Interviewer: The target is a CULT domain-containing protein from unclassified Gammaproteobacteria. Its site consists mostly of loops, with short stretches of helix and strand.

The target sequence is: MKNDKTQHKHDNEDGSPVALDHNDDLPATIVEPDTLSRLVPQLKNSKSLKETPRIICKACHFTITSPLFLISVGQSAYHVFTNPSGMTFDVQTFDIASGCIVSGTFTDHFSWFPGYQWQYAYCEGCGEHLGWHYKKGKEQDEGSAEGPRFFALITDHLTFQN

The starting design, a 63-residue minibinder, is: MSEDEEELFDFDGLIIYYDKKTGKYQLEETKRRTKSRYPKRDIDIILKKLGLKQNEDGSLEVI

Computed backbone of the complex, before any changes:
Amino acid sequence: MKNDKTQHKHDNEDGSPVALDHNDDLPATIVEPDTLSRLVPQLKNSKSLKETPRIICKACHFTITSPLFLISVGQSAYHVFTNPSGMTFDVQTFDIASGCIVSGTFTDHFSWFPGYQWQYAYCEGCGEHLGWHYKKGKEQDEGSAEGPRFFALITDHLTFQN
Amino acid sequence: MSEDEEELFDFDGLIIYYDKKTGKYQLEETKRRTKSRYPKRDIDIILKKLGLKQNEDGSLEVI
């Protein structure tokens, strides 16, 4: 499935642009549980998260993350970005993606999230490119692990498993 | 889980539950070989989402 979000098609192959995220949040209507699943005190009433939903790699089914880990970055957990080559990605942002392996040096080159550097993130099970791992960028020196960080994962490469 | 344990969270090898006999929250991780899949940062994030924190002795308590 290519760019499945036809309502946001951007066919600029000249790309360059940091196509900034949608500054406007969606009140929205997400098909998955989102920030509401982060209301921890209410979880005790459900007695159990034994069947915590899983988001898995579509190609190999390795467990990647969960809707419980979905977070908003820049007012939304959902973003549509286009890279310099003109490829458009529908991504969701997570604070934890334990099934990803990250690779490469962090860079701010064409970063979609101002102030953040990124590196590639891949599926631990099969090596599929799943998206990017971001950290709040203080180039060099330290700022090492203390800044905020998150994953932006390509929706089309993931699927639910309950 | 026995009937004396109430599971609060079970995801990808990490389980957090309440032991009714001891009145304490517990965390267990199924390690692959000797490698943990969850660095402390991630565990702290998960515990906070559950309204818990981890003491130096490894025990869990309600925030």
């Amino acid at each position: 499935m290519k760019n499945d979000k036809t309502q946001h098609k951007h066919d600029n192959e000249d790309g360059s642009p940091v196509a900034l995220d949608h500054n406007d949040d969606l009140p929205a209507t997400i098909v998955e549980p989102d920030t509401l699943s982060r209301l921890v005190p209410q979880l005790k009433n459900s007695k159990s998260l034994k069947e915590t939903p899983r988001i898995i790699c579509k190609a190999c089914h390795f467990t990647i993350t969960s809707p419980l880990f979905l977070i908003s970055v820049g007012q939304s957990a959902y973003h549509v970005f286009t890279n310099p080559s003109g490829m458009t990605f529908d991504v969701q942002t997570f604070d934890i993606a334990s099934g990803c392996i990250v690779s490469g040096t962090f860079t701010d080159h064409f970063s979609w999230f101002p102030g953040y550097q990124w590196q590639y993130a891949y599926c631990e099970g099969c090596g599929e490119h799943l998206g990017w791992h971001y950290k709040k960028g203080k180039e060099q020196d330290e700022g090492s692990a203390e800044g905020p960080r998150f994953f932006a994962l390509i929706t089309d490469h993931l699927t639910f498993q309950n | 889980m026995s009937e004396d344990e109430e599971e609060l969270f079970d995801f990808d090898g990490l389980i957090i539950y309440y032991d009714k006999k001891t009145g304490k929250y517990q965390l267990e991780e199924t390690k692959r070989r000797t490698k943990s899949r969850y660095p402390k940062r991630d565990i702290d994030i998960i515990l906070k989402k559950l309204g818990l924190k981890q003491n130096e002795d490894g025990s869990l308590e309600v925030i």

What kind of evidence are we discussing?

Designer: The structures and binding effects are all predictions, as none of these binders has been made or assayed. Each round compares one mutation with the parent sequence, the best design up to that point.

Interviewer: Round one is E to W at position 7, in the binder's first strand. E7 has a backbone hydrogen bond to target S48. What happens?

Designer: The modelled interaction stays about the same. W7 trades that bond for packing against target L49, and a few contacts appear nearby without a net benefit. E7 stays.

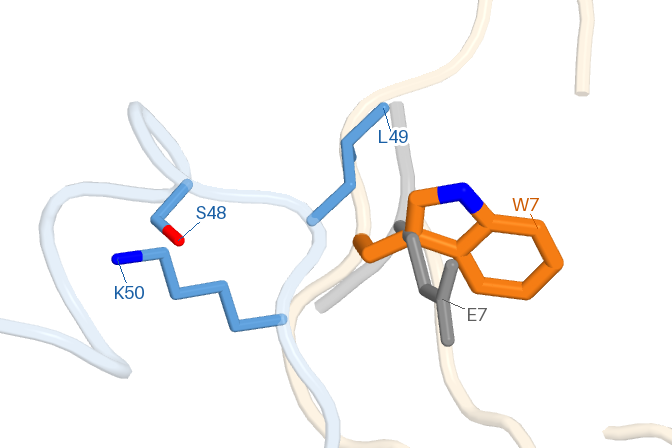
E to W at position 7, with the old side chain gray, the new one orange, and target S48, L49 and K50 blue. Here and below, any dashes link polar atoms that lie close in one sampled model; the discussion ignores those that don't recur across predictions.

Interviewer: Next is R to A at position 41, in the binder's first helix. R41 hydrogen-bonds to the backbones of target D95 and R149, and rests against R149.

Designer: There is little change in predicted strength, and R41 is retained. Alanine only grazes target E146. Perhaps separating two positive charges offsets the lost bonds.

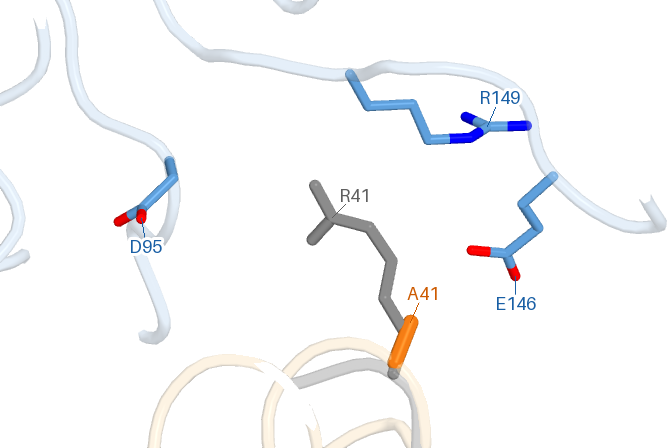
R to A at position 41, with target D95, E146 and R149.

Interviewer: What about E to V at position 7, again replacing the residue bonded to target S48?

Designer: The modelled interaction holds level, so the parent sequence stands. Valine merely brushes target S46, L49 and K50, suggesting that the S48 bond contributes little.

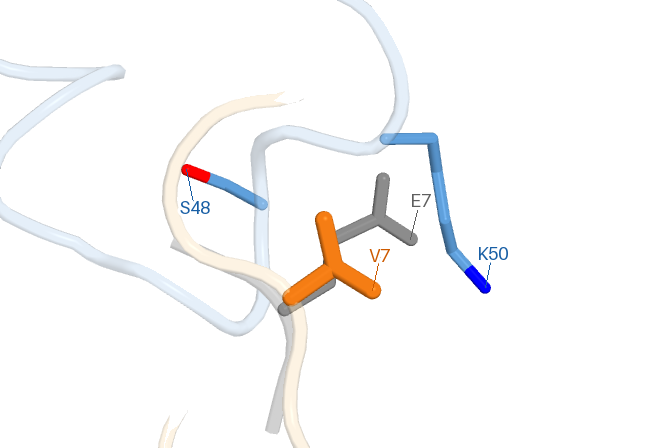
E to V at position 7, beside target S48 and K50.

Interviewer: Round four is K to Y at position 49. This helix lysine lies against target L68 and F69 and forms a salt bridge with D95.

Designer: Predicted binding is essentially unchanged. Tyrosine contacts target L36 and F69 and hydrogen-bonds to D95. Both side chains combine a nonpolar body with a polar tip, which may let them do the same job. K49 remains.

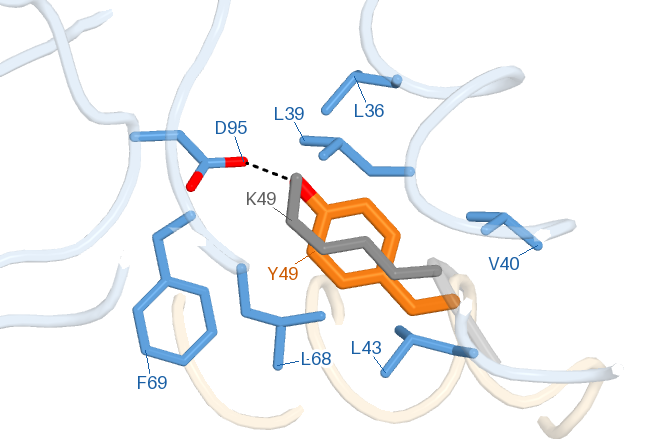
K to Y at position 49, with target residues including L36, L68, F69 and D95.

Interviewer: In the same helix, D42 touches target I96 and makes a salt bridge with R149. What does D to I at position 42 do?

Designer: The modelled interaction gets weaker, and the mutation is dropped. Isoleucine still touches target I96 but cannot pair with R149, and binder R41 loses both bonds to the target backbone. A nonpolar group probably suits this charged neighbourhood poorly.

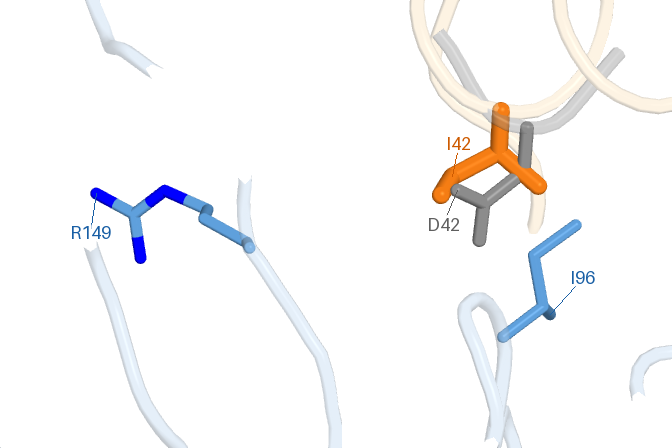
D to I at position 42, with target I96 and R149.

Interviewer: Round six is E to I at position 7, where the parent sequence has its backbone bond to target S48.

Designer: It leaves the modelled interaction about where it was. The binder shifts, I7 skims target L49, and binder D10 gains a backbone bond to target T52. Position 7 seems tolerant, and it keeps its glutamate.

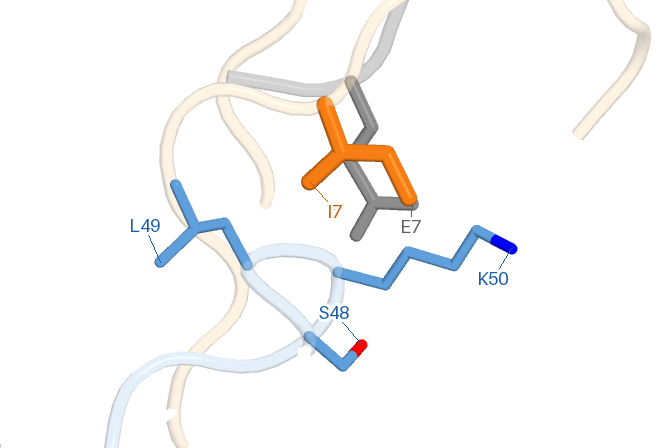
E to I at position 7, near target S48, L49 and K50.

Interviewer: And D to L at position 42, replacing the aspartate that meets target I96 and R149?

Designer: That makes the modelled interaction much weaker, so D42 stays. Leucine keeps the contact with target I96, but the salt bridge and both of binder R41's hydrogen bonds disappear. New contacts between binder T34 and target E124 do not compensate. The contacts don't explain why leucine costs more than isoleucine.

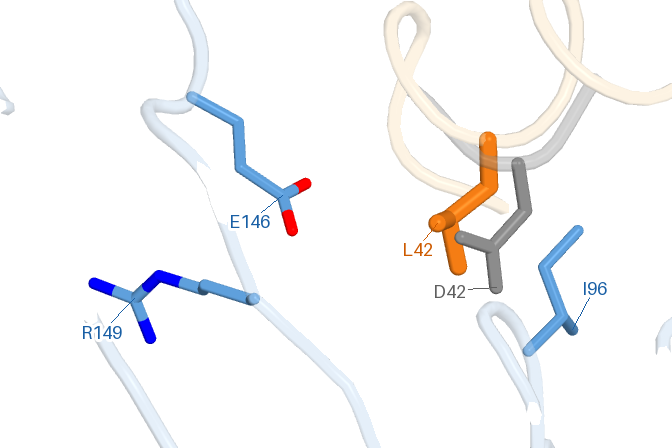
D to L at position 42, with target I96, E146 and R149.

Interviewer: Round eight is Y to E at position 38, a binder loop residue resting on target S98.

Designer: Predicted strength is similar, and Y38 is kept. The binder repositions, and glutamate forms a salt bridge with target R149, which may make up for the lost ring contact.

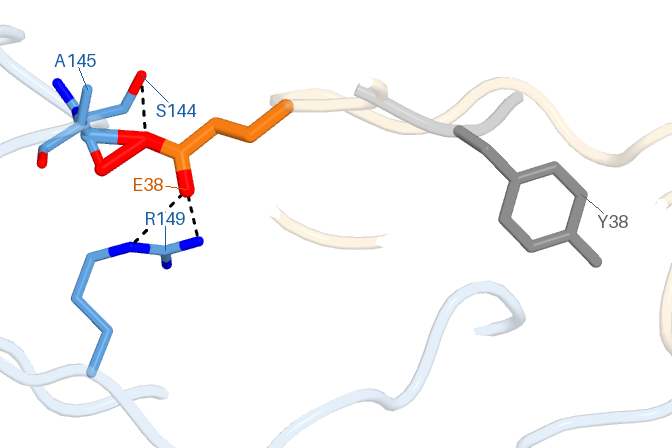
Y to E at position 38, with the old binder overlaid on the new pose and target S144, A145 and R149.

Interviewer: How does D to M at position 42 fare, given the aspartate's contacts with target I96 and R149?

Designer: The result is a weaker modelled interaction, so the parent sequence is unchanged. Methionine reaches target I96 without a salt bridge. Binder R41 loses its bond to target D95, and binder K49 leaves target L68. Flexibility apparently cannot substitute for aspartate's small, charged group.

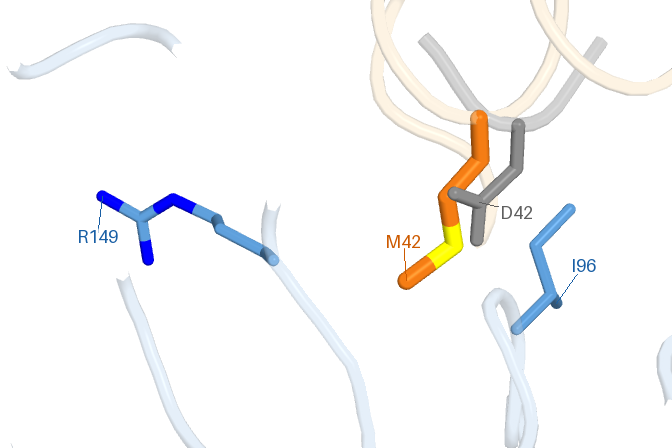
D to M at position 42, beside target I96 and R149.

Interviewer: Round ten is S to R at position 36. This loop serine has no consistent contact with the target.

Designer: The modelled interaction gets stronger, and R36 enters the parent sequence. Arginine hydrogen-bonds to the backbones of target S98 and C100 and forms a salt bridge with E124. Binder T34 also gains a bond to that glutamate. The longer side chain probably reaches polar partners that serine cannot.

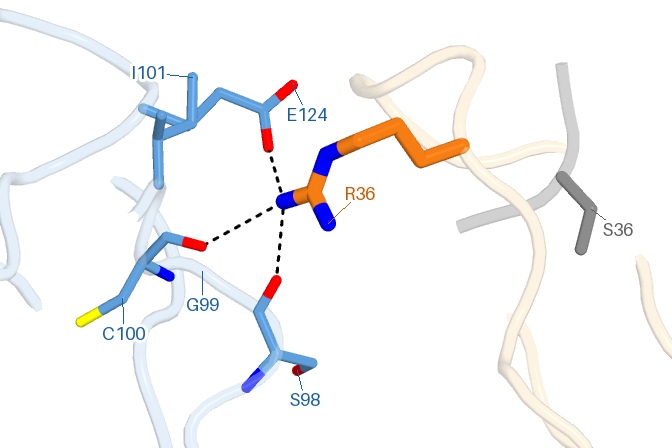
S to R at position 36, with target S98, G99, C100, I101 and E124.

Interviewer: In that new parent sequence, loop residue R33 leans on target F62. What comes of R to L at position 33?

Designer: The modelled interaction hardly changes, and R33 stays. Leucine also covers target F62, although binder D12 loses touch with target T63. The aromatic ring seems to need only a hydrocarbon surface, which either side chain supplies.

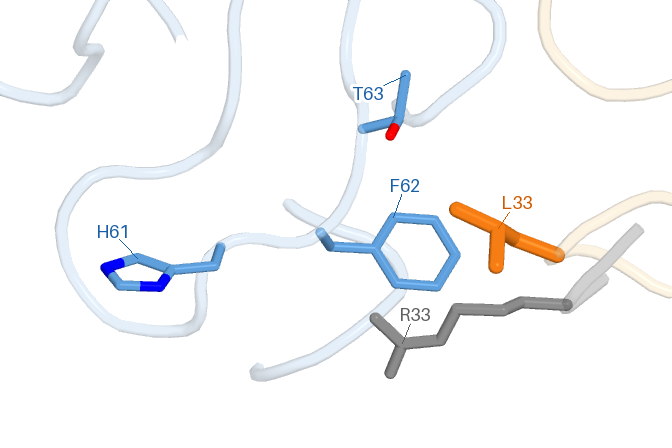
R to L at position 33, with target H61, F62 and T63.

Interviewer: Round twelve is D to E at position 12, a loop residue that sits against target T63.

Designer: Predicted binding holds steady. Glutamate preserves the charge and the contact, while the backbone bond between binder D10 and target T52 is lost. The extra length appears to offer nothing, and D12 remains.

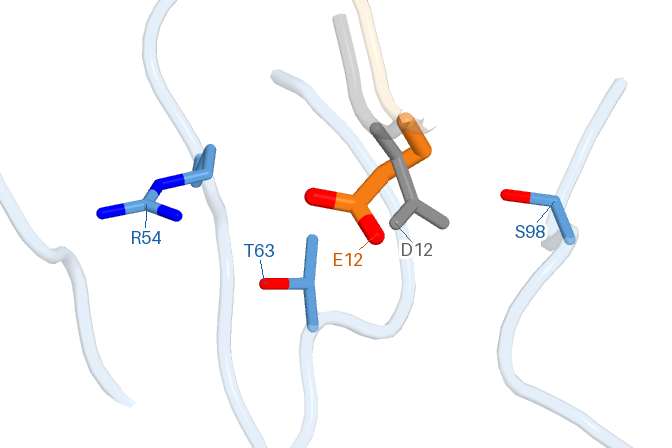
D to E at position 12, near target R54, T63 and S98.

Interviewer: Then comes D to V at position 42. In the current parent sequence, the aspartate touches only target I96.

Designer: The modelled interaction becomes much weaker, and valine is rejected. It still meets target I96, but binder R41 loses both hydrogen bonds. There is no salt bridge to lose here, so that cannot be the common cause. All four nonpolar replacements disturb R41, suggesting that aspartate helps organize this part of the binder. That account is incomplete, since replacing R41 itself changes little.

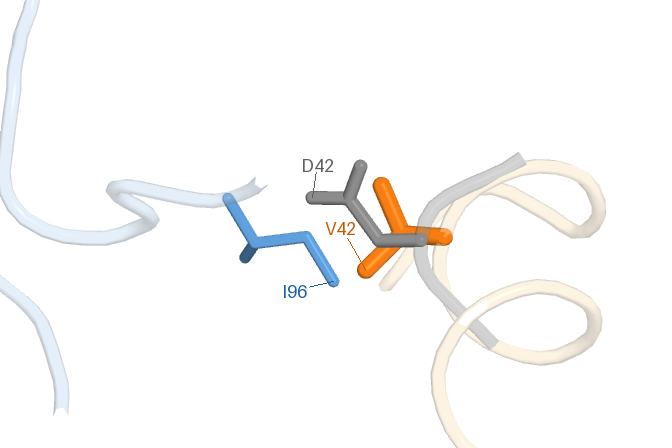
D to V at position 42, with target I96.

Interviewer: Round fourteen is T to S at position 34, where the loop threonine hydrogen-bonds to target E124.

Designer: This strengthens the modelled interaction, so S34 is carried forward alongside R36. Serine keeps the bond, binder R36 now packs against target I101, and binder D12 gains a salt bridge with target R54. Removing a methyl group while keeping the hydroxyl may let the loop settle more closely.

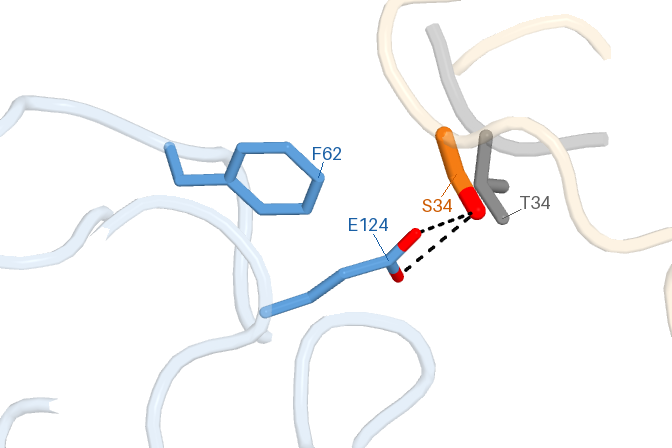
T to S at position 34, with target F62 and E124.

Interviewer: What follows from Y to K at position 38, replacing the ring that lies on target S98?

Designer: A much weaker modelled interaction, so Y38 stays. Lysine scarcely reaches target S98, and the binder shifts. Binder D12 gains a bond to target S98 but loses its bridge to R54, while binder D10 and F11 lose their contacts with target T52. Since glutamate is tolerated here in an earlier parent sequence, positive charge near target R149 may be the problem.

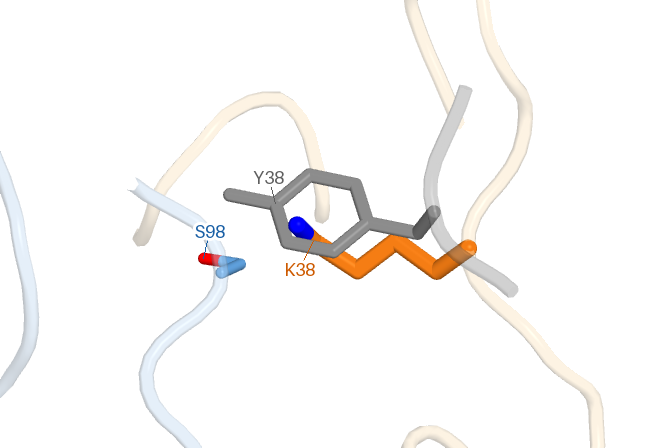
Y to K at position 38, beside target S98.

Interviewer: Round sixteen is S to V at position 34, exchanging the serine bonded to target E124.

Designer: The modelled interaction weakens, and S34 is retained. Valine rests on target F62 and has no hydroxyl for E124. Binder R36 loses its packing against target I101 and E124, and binder D12 loses its salt bridge. Taken together, serine, threonine and valine suggest a preference for a small side chain that can hydrogen-bond.

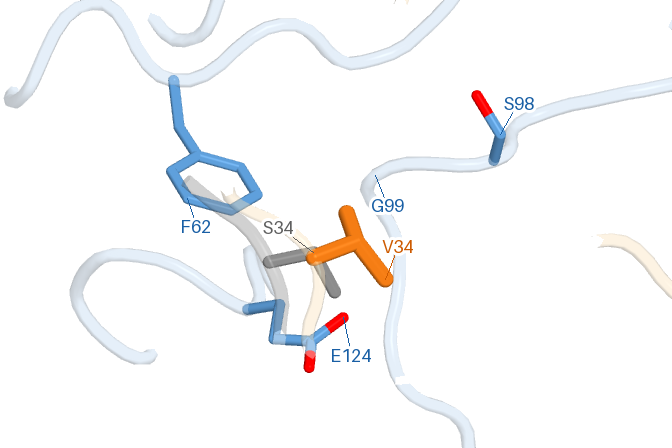
S to V at position 34, with target F62, S98, G99 and E124.

Interviewer: Back in the binder's first strand, F9 contacts target T52 and L68. What about F to L at position 9?

Designer: Leucine gives a weaker modelled interaction and is not kept. It meets target L39, L43 and T52 as the binder moves. Despite new contacts elsewhere, binder F11 comes away from target R54, T63 and T65. The aromatic ring at position 9 may help keep its neighbour seated.

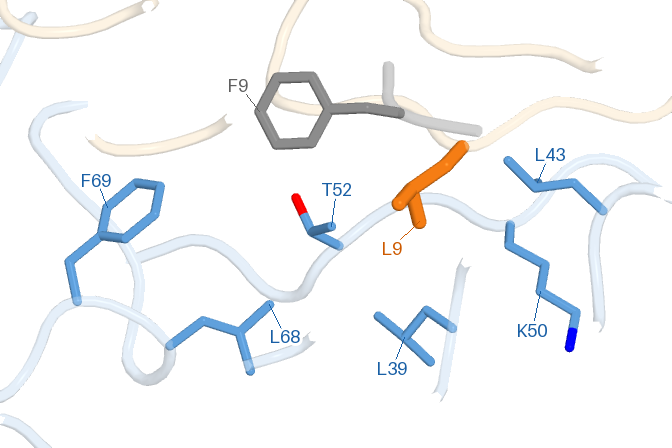
F to L at position 9, with target residues including L39, L43, T52 and L68.

Interviewer: Round eighteen is R to S at position 36. The arginine bonds to the backbones of target S98 and C100, lies against I101 and E124, and pairs with E124's charge.

Designer: The modelled interaction gets much weaker, so R36 stays. Serine finds no lasting partner, and the binder shifts. Binder R37 takes up target S98 and E124, but binder D12, R33 and S34 all lose contacts. This reversal supports the idea that position 36 anchors the loop.

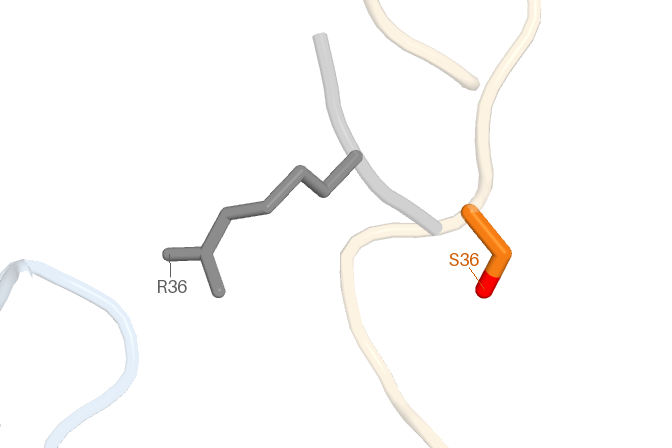
R to S at position 36, with the old binder overlaid on the new pose and no target residue near enough to draw.

Interviewer: And R to H at position 36, starting from those same contacts with target S98, C100, I101 and E124?

Designer: Predicted strength is about equal, and the parent sequence keeps arginine. Histidine hydrogen-bonds to target E124, and binder K35 adds a backbone bond to it. Reaching that glutamate with a polar group may matter more than forming a salt bridge.

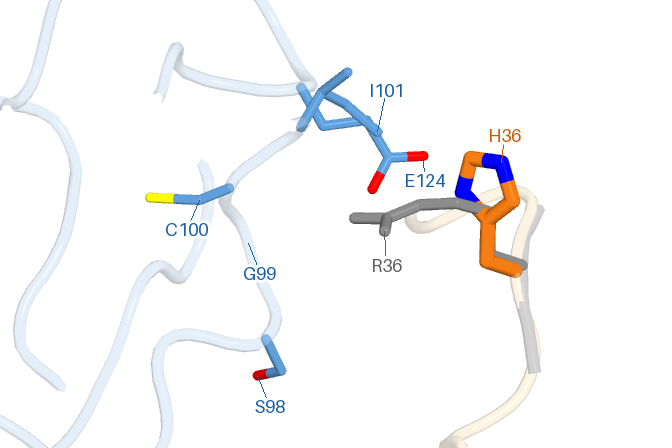
R to H at position 36, with target S98, G99, C100, I101 and E124.

Interviewer: Which design comes out best overall?

Designer: The one combining S to R at position 36 with T to S at position 34. Its modelled interaction is much stronger than the starting design's, and its interface is predicted with confidence.

Its sequence is: MSEDEEELFDFDGLIIYYDKKTGKYQLEETKRRSKRRYPKRDIDIILKKLGLKQNEDGSLEVI

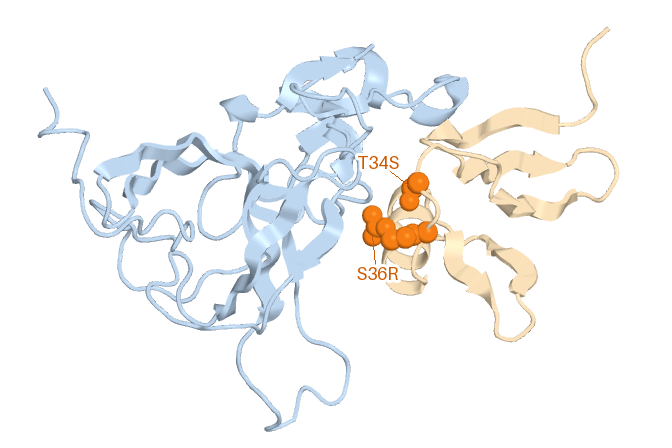
The whole final complex, with the target pale blue, the binder pale orange, and the side chains that differ from the start as orange spheres.

Interviewer: So what does this target want from a binder?

Designer: The predictions favor a binder loop that engages target E124, with a small hydroxyl side chain at position 34 and a longer hydrogen-bond donor, arginine or histidine, at 36. On the binder's strand, they favor phenylalanine at 9. Beside it, D10 pairs with the backbone of target T52, F11 covers a broad patch including target T63 and F69, and D12 meets target R54.

In the binder's helix, they favor aspartate at 42. Binder I45 and I46 cover target I96, although, like D10 and F11, they are never varied. Binder positions 7, 33, 41 and 49 tolerate the replacements tried without gaining from them. The changes predicted to weaken binding, and so the ones to avoid, are nonpolar residues at 42, lysine at 38, valine at 34, leucine at 9 and serine at 36.